# Side-chain recognition between a nanobody and a response regulatory domain-containing protein

Target, a response regulatory domain-containing protein: MRKILAVDDDKDILEVLQFILEDSGYQVDTLSDGHQLFECLNNSLPDLILMDIMLNGLDGRDLCKNVKLNIKTHSIPVIMISASHTISDVLKQDCAPDDFLAKPFDINILLNKIQRQFAA

Starting nanobody, numbered sequentially rather than by an antibody scheme: QVQLQESGGGLVQPGGSLRLSCIASGRTSSLGVMGWFRQVPGKERTFVSGINLGSDSTYYVNSVKGRFTISRDRAKNTVYLQMNSLKPEDTAVYYCAALDGRELTLYWGQGTQVTVSS

Backbone model:
């Protein structure tokens, strides 16, 4: 069973995502405080990280960069959820995420992108 | 930008049924999921059921599977929660929620009380 870590500062969003993803056959852990990301990763490594760019007090792009620079975590796929940024700008950054999900989206698009990362 | 209006709550005996409705209005074209949360006083609000507005796939928390059915009417921009075989532990304020994919944010209704007691 593949494990997803979902990171978003809104706990109700995380609960909706958790049930959708668990219904799709994934094990899901959630994190509402992005400052705790590396403590969480030290305790348990997920098979994929789903992370919102807009985190209270943090930029998810910086967290993604740190995940990709860390020798223990750099191979974990990261999908970033973005409200309005161009794909090329995000993907051209050093330590870019493996994919991103532009808003607005159908939840099936999210599920397809997750499935694609696991098939690669 | 999106307004949600619930109706259909009330008082019912154990084993009874209620049907909740939630009408969405405003800028609804970016909504991807609609559903229901419930809150018992003094406790955190928790997810009950949801429906994917693109695929009509439905989701339920285990405690309501087989008793509750979520559905929608596309023409009326309305989502329904049919609640059967109600138990006292289903007593709560039920909130309609809609996930806006543009900002990955939830819009909330004002809540409707469901009370299951003899």
């Amino acid at each position: 069973m593949r494990k997803i870590l979902a990171v978003d500062d809104d706990k109700d969003i995380l609960e909706v995502l958790q049930f959708i993803l668990e219904d799709s056959g994934y094990q899901v852990d959630t994190l509402s405080d992005g400052h705790q990301l590396f403590e969480c990763l030290n305790n348990s490594l997920p098979d994929l990280i789903l992370m919102d760019i807009m985190l209270n007090g943090l930029d998810g792009r910086d967290l993604c960069k740190n995940v990709k620079l860390n020798i223990k975590t750099h191979s974990i796929p990261v999908i970033m959820i973005s409200a309005s940024h161009t794909i090329s700008d995000v993907l051209k950054q050093d330590c870019a995420p493996d994919d991103f999900l532009a808003k607005p989206f159908d939840i099936n698009i999210l599920l397809n992108k997750i499935q694609r990362q696991f098939a690669a | 930008q999106v307004q949600l209006q619930e109706s259909g709550g009330g008082l019912v005996q154990p084993g009874g049924s209620l049907r909740l409705s939630c009408i969405a209005s405003g800028r609804t074209s970016s909504l991807g999921v609609m559903g229901w949360f419930r809150q018992v006083p003094g406790k955190e609000r928790t997810f009950v059921s949801g429906i994917n507005l693109g695929s009509d796939s439905t989701y339920y928390v285990n405690s309501v599977k087989g008793r509750f059915t979520i559905s929608r009417d596309r023409a009326k921009n309305t989502v329904y929660l049919q609640m059967n075989s109600l138990k006292p532990e289903d007593t709560a304020v039920y909130y309609c929620a809609a996930l806006d994919g543009r900002e990955l944010t939830l819009y909330w209704g004002q809540g409707t009380q469901v009370t299951v007691s003899s």

All structures and effects on binding described here were predicted computationally, and none was measured.

## Glu103→Leu

Predicted affinity rose with Glu103→Leu in the binder's CDR3. The glutamate had made a backbone hydrogen bond to target Lys103, whereas the leucine packed against the neighboring Pro104 in the same target loop. A proline ring offers a nonpolar surface, which probably suited leucine better than a carboxylate.

Elsewhere, binder Val33 gained contact with target Val16, Phe19 and Ile20, while binder Tyr59 lost Ile20 and binder Val61 lost Phe19, so the benefit may not have been purely local. This candidate became the template, the design on which further mutations were made.

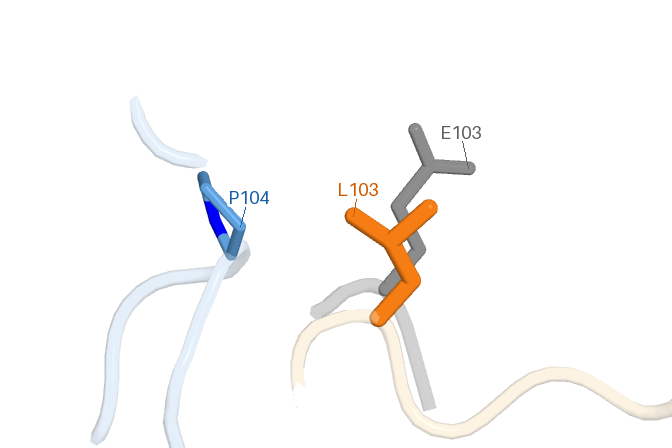
Glu103→Leu beside target Pro104, with the old binder laid onto the new pose, the old side chain in gray, the new one in orange and target residues in blue. These views use one predicted model apiece and draw its polar contacts as dashes; the text counts only contacts that most of the models share.

## Gly50→Trp

Gly50→Trp, in CDR2, was predicted to destabilize the complex. The glycine had only grazed target Phe19. Tryptophan lay against Glu15, Val16 and Phe19 on the target helix, and binder Asn52 gained packing on Phe19 and a hydrogen bond to Asp23.

However, binder Phe47 lost its backbone hydrogen bond to target Glu15, and binder Phe37 and Leu106 both lost Val16. The bulky indole apparently made its contacts at the expense of established ones. Gly50 was retained.

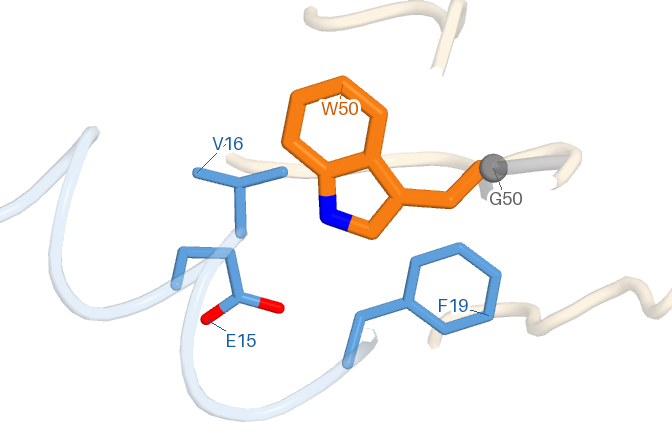
Gly50→Trp with target Glu15, Val16 and Phe19.

## Arg102→Ile

Computed binding went down with Arg102→Ile in CDR3. Both residues packed on target Phe105 and formed a backbone-to-backbone hydrogen bond with it, and isoleucine also touched Pro104. Binder Leu106 lost contact with target Val16, but the contacts gave no clear explanation for the decline. The template kept its arginine.

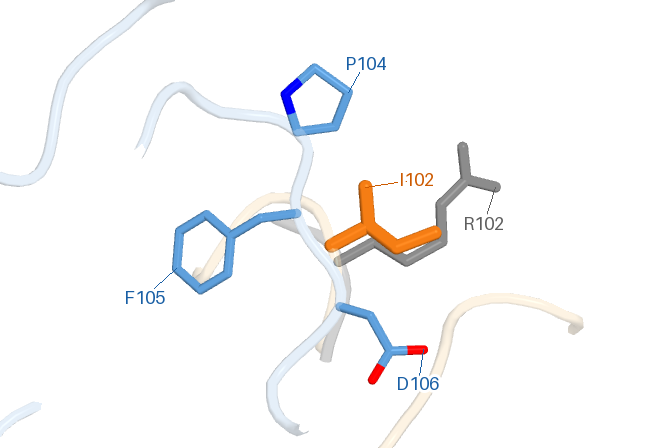
Arg102→Ile beside target Pro104, Phe105 and Asp106.

## Thr58→Asp + Leu106→Asn

The candidate carrying Thr58→Asp + Leu106→Asn was expected to be a much weaker binder, and it could not be placed reliably on the target. In the template, Thr58 of CDR2 had scarcely reached target Phe19, while Leu106 of CDR3 rested on Asp12, Ile13 and Val16. A polar amide would cover that largely nonpolar patch poorly, although the aspartate could also have contributed. Neither mutation was kept.

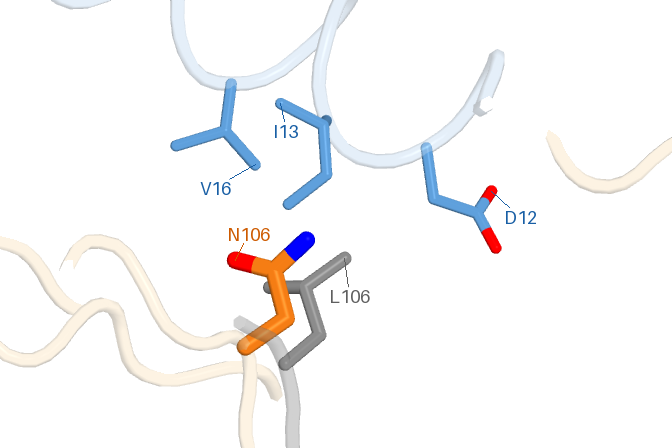
Leu106→Asn with target Asp12, Ile13 and Val16.

## Leu99→Lys + Thr105→Val

Predicted affinity fell sharply with the CDR3 pair Leu99→Lys + Thr105→Val, and no dependable binding geometry emerged. Binder Leu99 had packed on target Val16, whereas Thr105 had only brushed Ile13. Burying a lysine charge against valine would be costly, making it the likelier cause, but the two mutations were not separated. Both were discarded.

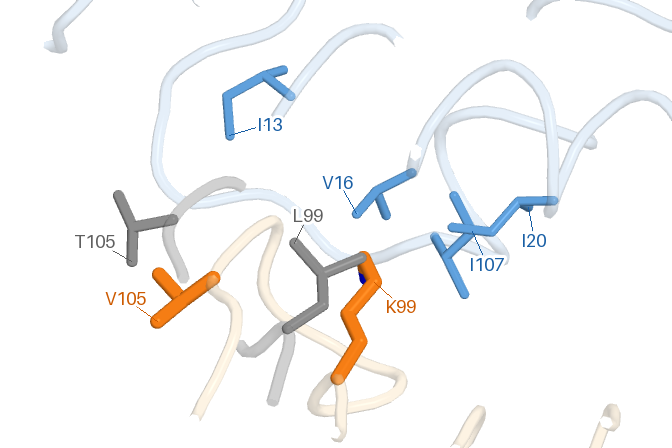
Leu99→Lys + Thr105→Val near target Ile13, Val16, Ile20 and Ile107.

## Asn52→Glu + Leu99→Lys + Arg102→Phe

Asn52→Glu + Leu99→Lys + Arg102→Phe was predicted to be severely damaging, and the orientation of the nanobody became uncertain. Lysine again replaced the leucine that covered target Val16. Glutamate put a negative charge where Asn52 had lightly touched target Phe19 and the acidic Asp23, and phenylalanine replaced the arginine lying on target Phe105. Charge burial and repulsion were both plausible, though neither was isolated. The template was unchanged.

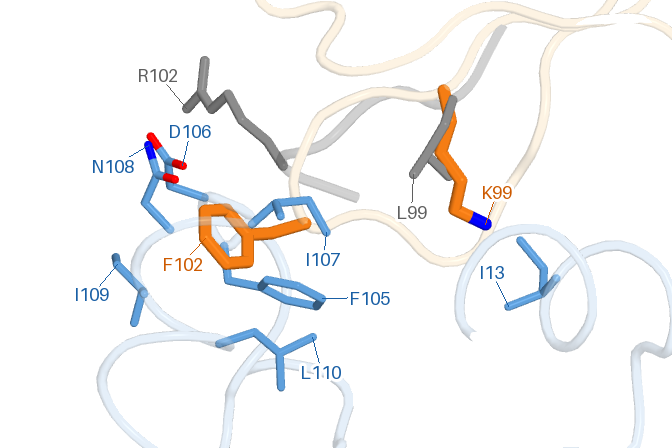
Leu99→Lys and Arg102→Phe, with the variant laid onto the earlier design's pose, near target Ile13 and the stretch from Phe105 to Leu110.

## Leu99→Phe

Computed binding went up markedly with Leu99→Phe. Where leucine had packed only on target Val16, the phenyl ring spanned Val16 and Ile20, one helical turn apart. It probably filled this hydrophobic site more completely without bringing in a polar group.

Binder Phe47 also gained contact with target Val16, and Asn52 now packed on Phe19 and hydrogen-bonded to Asp23. The added bulk thus came with more contact among its neighbors. Phe99 joined Leu103 in the template.

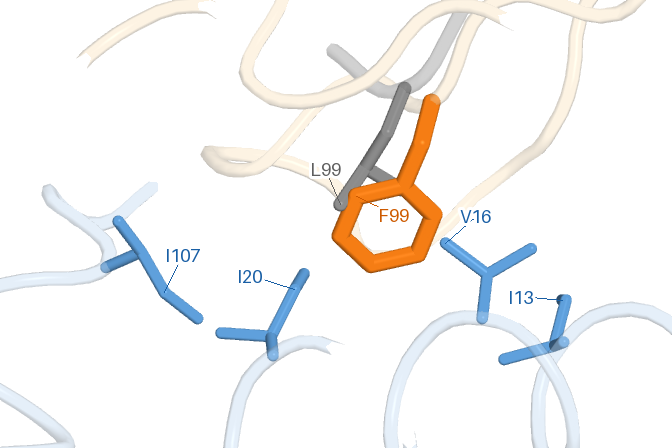
Leu99→Phe among target Ile13, Val16, Ile20 and Ile107.

## Ser55→His

Ser55→His in CDR2 was predicted to be tolerated, with essentially no change in binding. Serine had hydrogen-bonded to target Asp23, and histidine did the same. Either side chain can donate a hydrogen bond to a carboxylate, and the larger ring seemed to add nothing. Ser55 stayed.

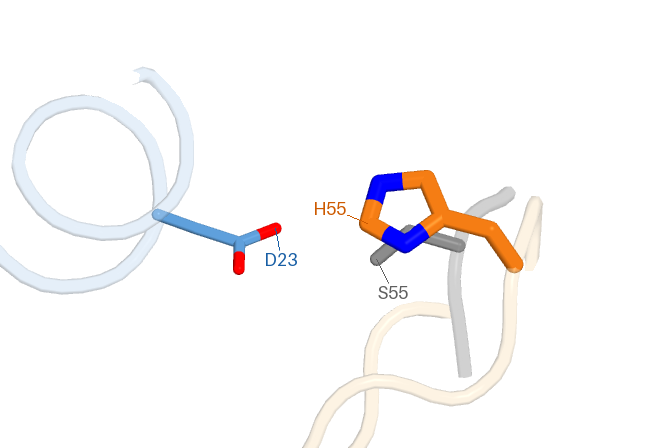
Ser55→His beside target Asp23.

## Tyr59→Leu

The CDR2 mutation Tyr59→Leu was predicted to destabilize the complex strongly. Leucine still touched target Phe19, as tyrosine had, but binder Phe47 lost both Val16 and Phe19, and binder Phe37 lost Val16. The flat tyrosine ring may have supported an aromatic cluster that held these framework residues against the helix. The mutation was dropped.

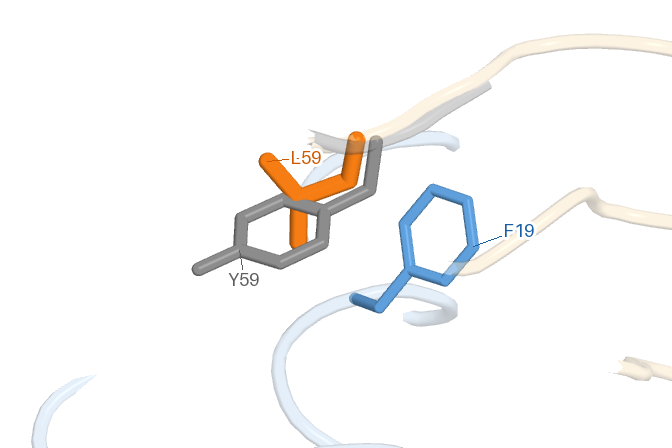
Tyr59→Leu against target Phe19.

## Ser57→Trp

With Ser57→Trp, also in CDR2, predicted affinity fell steeply. The serine's hydrogen bond to target Asp23 gave way to tryptophan packing on Phe19 and Asp23. Binder Phe47 lost target Val16, Asn52 lost its packing on Phe19, and Leu103 lost a backbone hydrogen bond that it made to target Lys103 in the template. Such scattered losses suggested that the large ring had shifted the nanobody. Serine was retained.

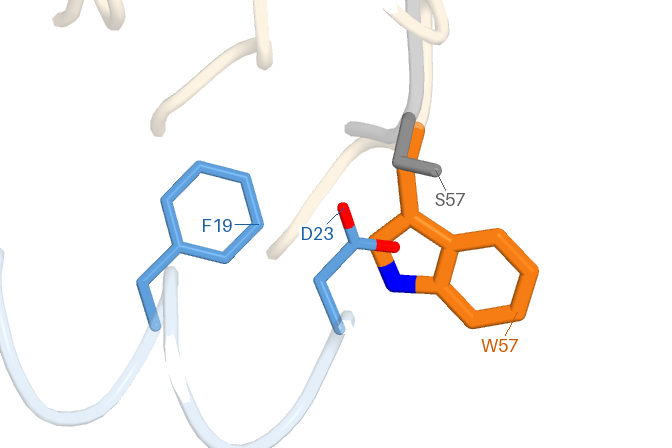
Ser57→Trp with target Phe19 and Asp23.

## Phe99→Thr

Phe99→Thr gave a candidate expected to bind far more weakly. The short, polar threonine hardly reached target Val16 and no longer covered Ile20, presumably leaving the site underfilled. Binder Ser55 and Leu103 lost their hydrogen bonds to target Asp23 and Lys103, respectively, and Leu104 lost contact with Ile81 in a target strand. Phe99 remained.

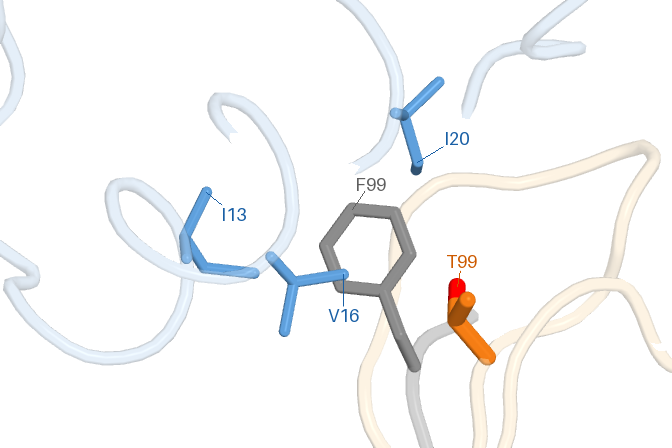
Phe99→Thr near target Ile13, Val16 and Ile20.

## Ser55→Asp + Arg102→Tyr + Leu106→Lys

Computed binding went down drastically with Ser55→Asp + Arg102→Tyr + Leu106→Lys, and the modelled complex had no trustworthy arrangement. Aspartate replaced a hydrogen-bond donor to target Asp23 with a like charge. Lysine replaced the leucine on target Asp12, Ile13 and Val16, where it might pair with the acid but would poorly suit the aliphatic residues. Tyrosine replaced the arginine on target Phe105. The loss could not be assigned to any one mutation, and the set was rejected.

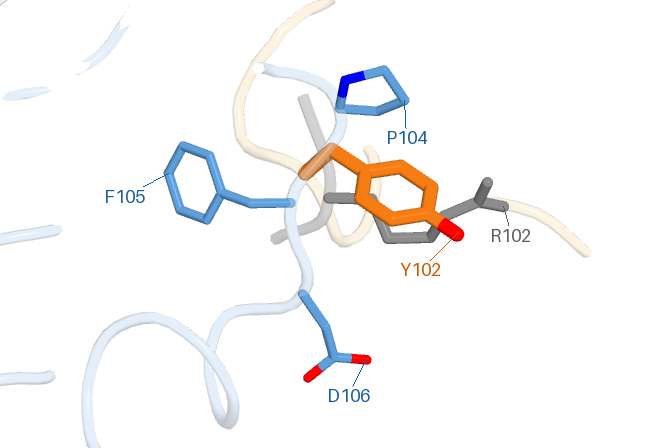
Arg102→Tyr beside target Pro104, Phe105 and Asp106.

## Phe99→Tyr

Phe99→Tyr was predicted to be highly damaging. Tyrosine preserved the packing on target Val16 and Ile20 and additionally touched Ile13, so lost contacts did not explain the result. Its hydroxyl may have crowded the site or been buried without a hydrogen-bond partner. Taken with leucine and threonine, this suggested a preference for a large but wholly nonpolar side chain. The template kept phenylalanine.

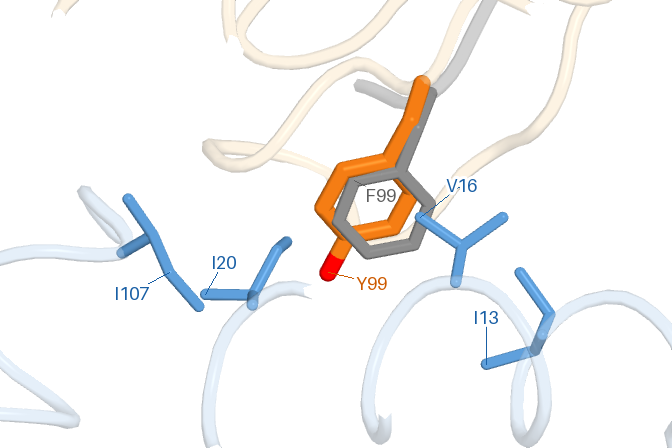
Phe99→Tyr among target Ile13, Val16, Ile20 and Ile107.

## Val33→Thr + Phe99→Asp + Arg102→Lys

Predicted affinity dropped heavily with Val33→Thr + Phe99→Asp + Arg102→Lys, and the binding mode was left unresolved. Val33 in CDR1 had packed on target Val16, Phe19 and Ile20, sharing much of that surface with Phe99. A hydroxyl and a carboxylate there probably opposed burial of the helix face. The conservative lysine substitution next to target Phe105 could not be judged separately. None was carried forward.

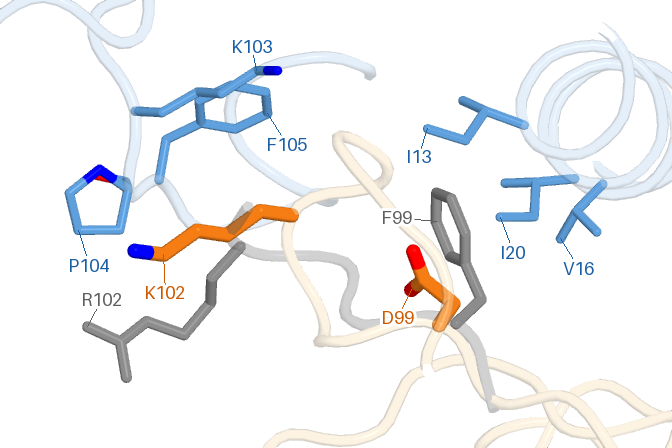
Phe99→Asp and Arg102→Lys, with the variant laid onto the earlier design's pose, near target Ile13, Val16, Ile20 and Lys103 to Phe105.

## Ser57→Thr

Ser57→Thr was predicted to destabilize the complex substantially. Threonine kept the hydrogen bond to target Asp23 and added packing against it, while the distant binder Leu103 lost its backbone hydrogen bond to target Lys103. These changes hardly accounted for so large an effect. Since tryptophan had also fared badly, the position may have had little room for anything larger than serine, which was kept.

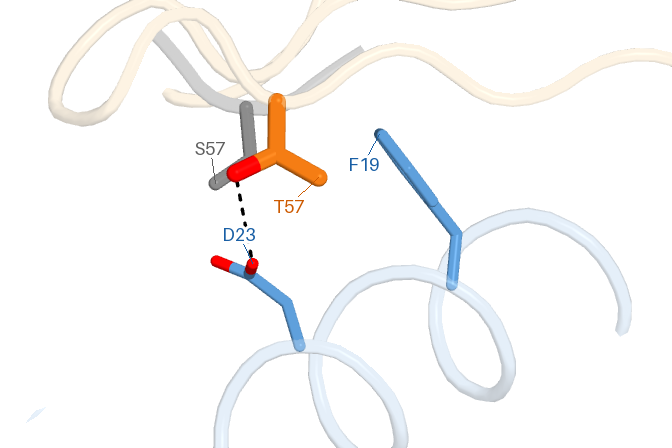
Ser57→Thr with target Phe19 and Asp23.

## Arg102→Tyr + Leu104→Ala

The CDR3 combination Arg102→Tyr + Leu104→Ala was expected to make a weaker binder. Tyrosine preserved the backbone pairing with target Phe105 but not the packing. Leu104 had reached target Ile81, Lys103 and Phe105, whereas alanine touched only Phe105.

Binder Gly101 gained a backbone hydrogen bond with target Ile107, but Phe47 lost Val16 and Leu103 lost its bond to Lys103. Shortening the leucine plausibly left a gap, though its effect was not isolated. The pair was not adopted.

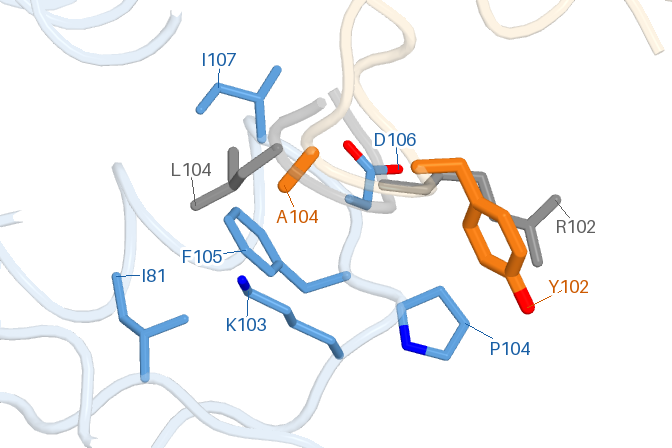
Arg102→Tyr + Leu104→Ala near target Ile81 and the segment from Lys103 to Ile107.

## Asn52→Arg + Arg102→Tyr

Asn52→Arg + Arg102→Tyr was predicted to be advantageous. Arg52 kept the packing on target Phe19 and replaced the neutral hydrogen bond to Asp23 with a salt bridge. Tyr102 maintained the backbone pairing with target Phe105 and packed on both Phe105 and Asp106.

Binder Gly101 gained a backbone hydrogen bond with target Ile107 and Glu44 met Lys11, while Ser55 lost its bond to Asp23. Charge complementarity and broader coverage of the loop could each have helped. Both mutations entered the template.

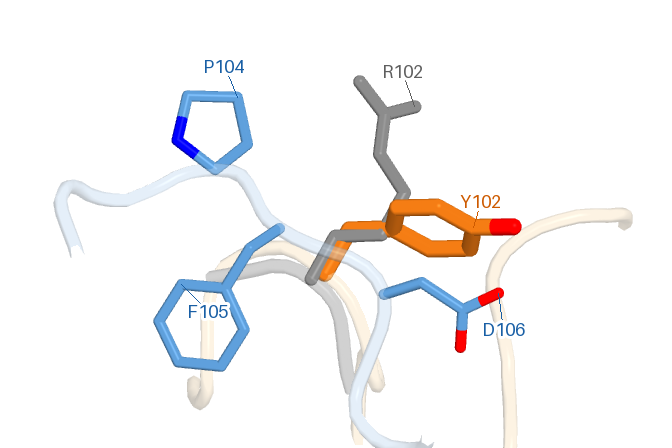
Arg102→Tyr alongside target Pro104, Phe105 and Asp106.

## Ser30→Ile + Gly32→Leu + Gly54→Asp

Computed binding went up with Ser30→Ile + Gly32→Leu + Gly54→Asp. None of the original residues had touched the target consistently, and neither did Ile30 in CDR1 or Asp54 in CDR2. Leu32 in CDR1, however, packed on target Ile20 and Ile107, extending the hydrophobic contact.

Binder Glu44 lost its packing on target Lys11, Gly101 its bond to Ile107, and Leu106 its contact with Val16. Leu32 offered the most direct explanation for the gain, but indirect effects of the other two could not be excluded. All three were kept.

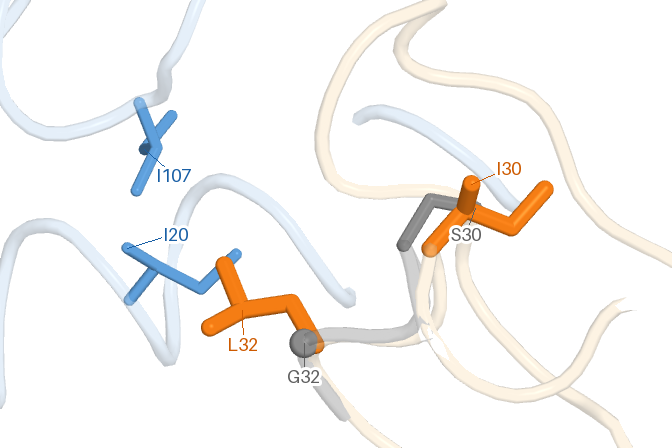
Gly32→Leu and Ser30→Ile, shown with target Ile20 and Ile107.

## The resulting design

The best design carried Ser30→Ile + Gly32→Leu + Asn52→Arg + Gly54→Asp + Leu99→Phe + Arg102→Tyr + Glu103→Leu. Its interface was modelled with confidence, and its predicted affinity was far above that of the starting nanobody.

Its sequence: QVQLQESGGGLVQPGGSLRLSCIASGRTSILLVMGWFRQVPGKERTFVSGIRLDSDSTYYVNSVKGRFTISRDRAKNTVYLQMNSLKPEDTAVYYCAAFDGYLLTLYWGQGTQVTVSS

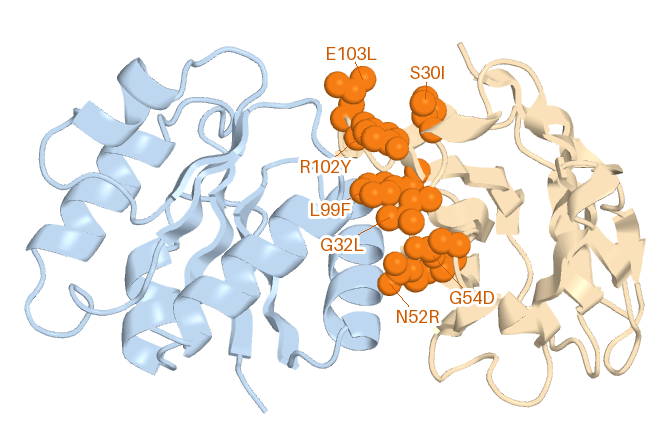
The whole final complex, with the target in pale blue, the binder in pale orange and the side chains that differ from the start as orange spheres.

## What the predictions favored for this target

The predictions favored close nonpolar coverage of the target helix face formed by Ile13, Val16, Phe19 and Ile20. Binder Phe99 was the clearest preference, accompanied by aliphatic residues at 32, 33 and 106 and aromatic ones at 37, 47 and 59. Against the target loop from Lys103 to Asp106, the favored CDR3 combined backbone hydrogen bonds with packing by Tyr102, Leu103 and Leu104.

Charged target residues along the helix had complementary partners. Asp23 paired with binder Arg52 and the small donor Ser57, while Asp12 and Lys11 formed salt bridges with framework Arg45 and Glu44, which were never varied.

The predictions disfavored polar groups at binder position 99, even a tyrosine hydroxyl, as well as tryptophan at 50, larger residues at 57, leucine at 59 and isoleucine at 102. Combined mutations also argued, less conclusively, against acids facing target Asp23, polar residues at binder positions 33 and 106, and a shortened side chain at 104. Added contact tended to help when it filled open hydrophobic surface and left the framework seated on the helix.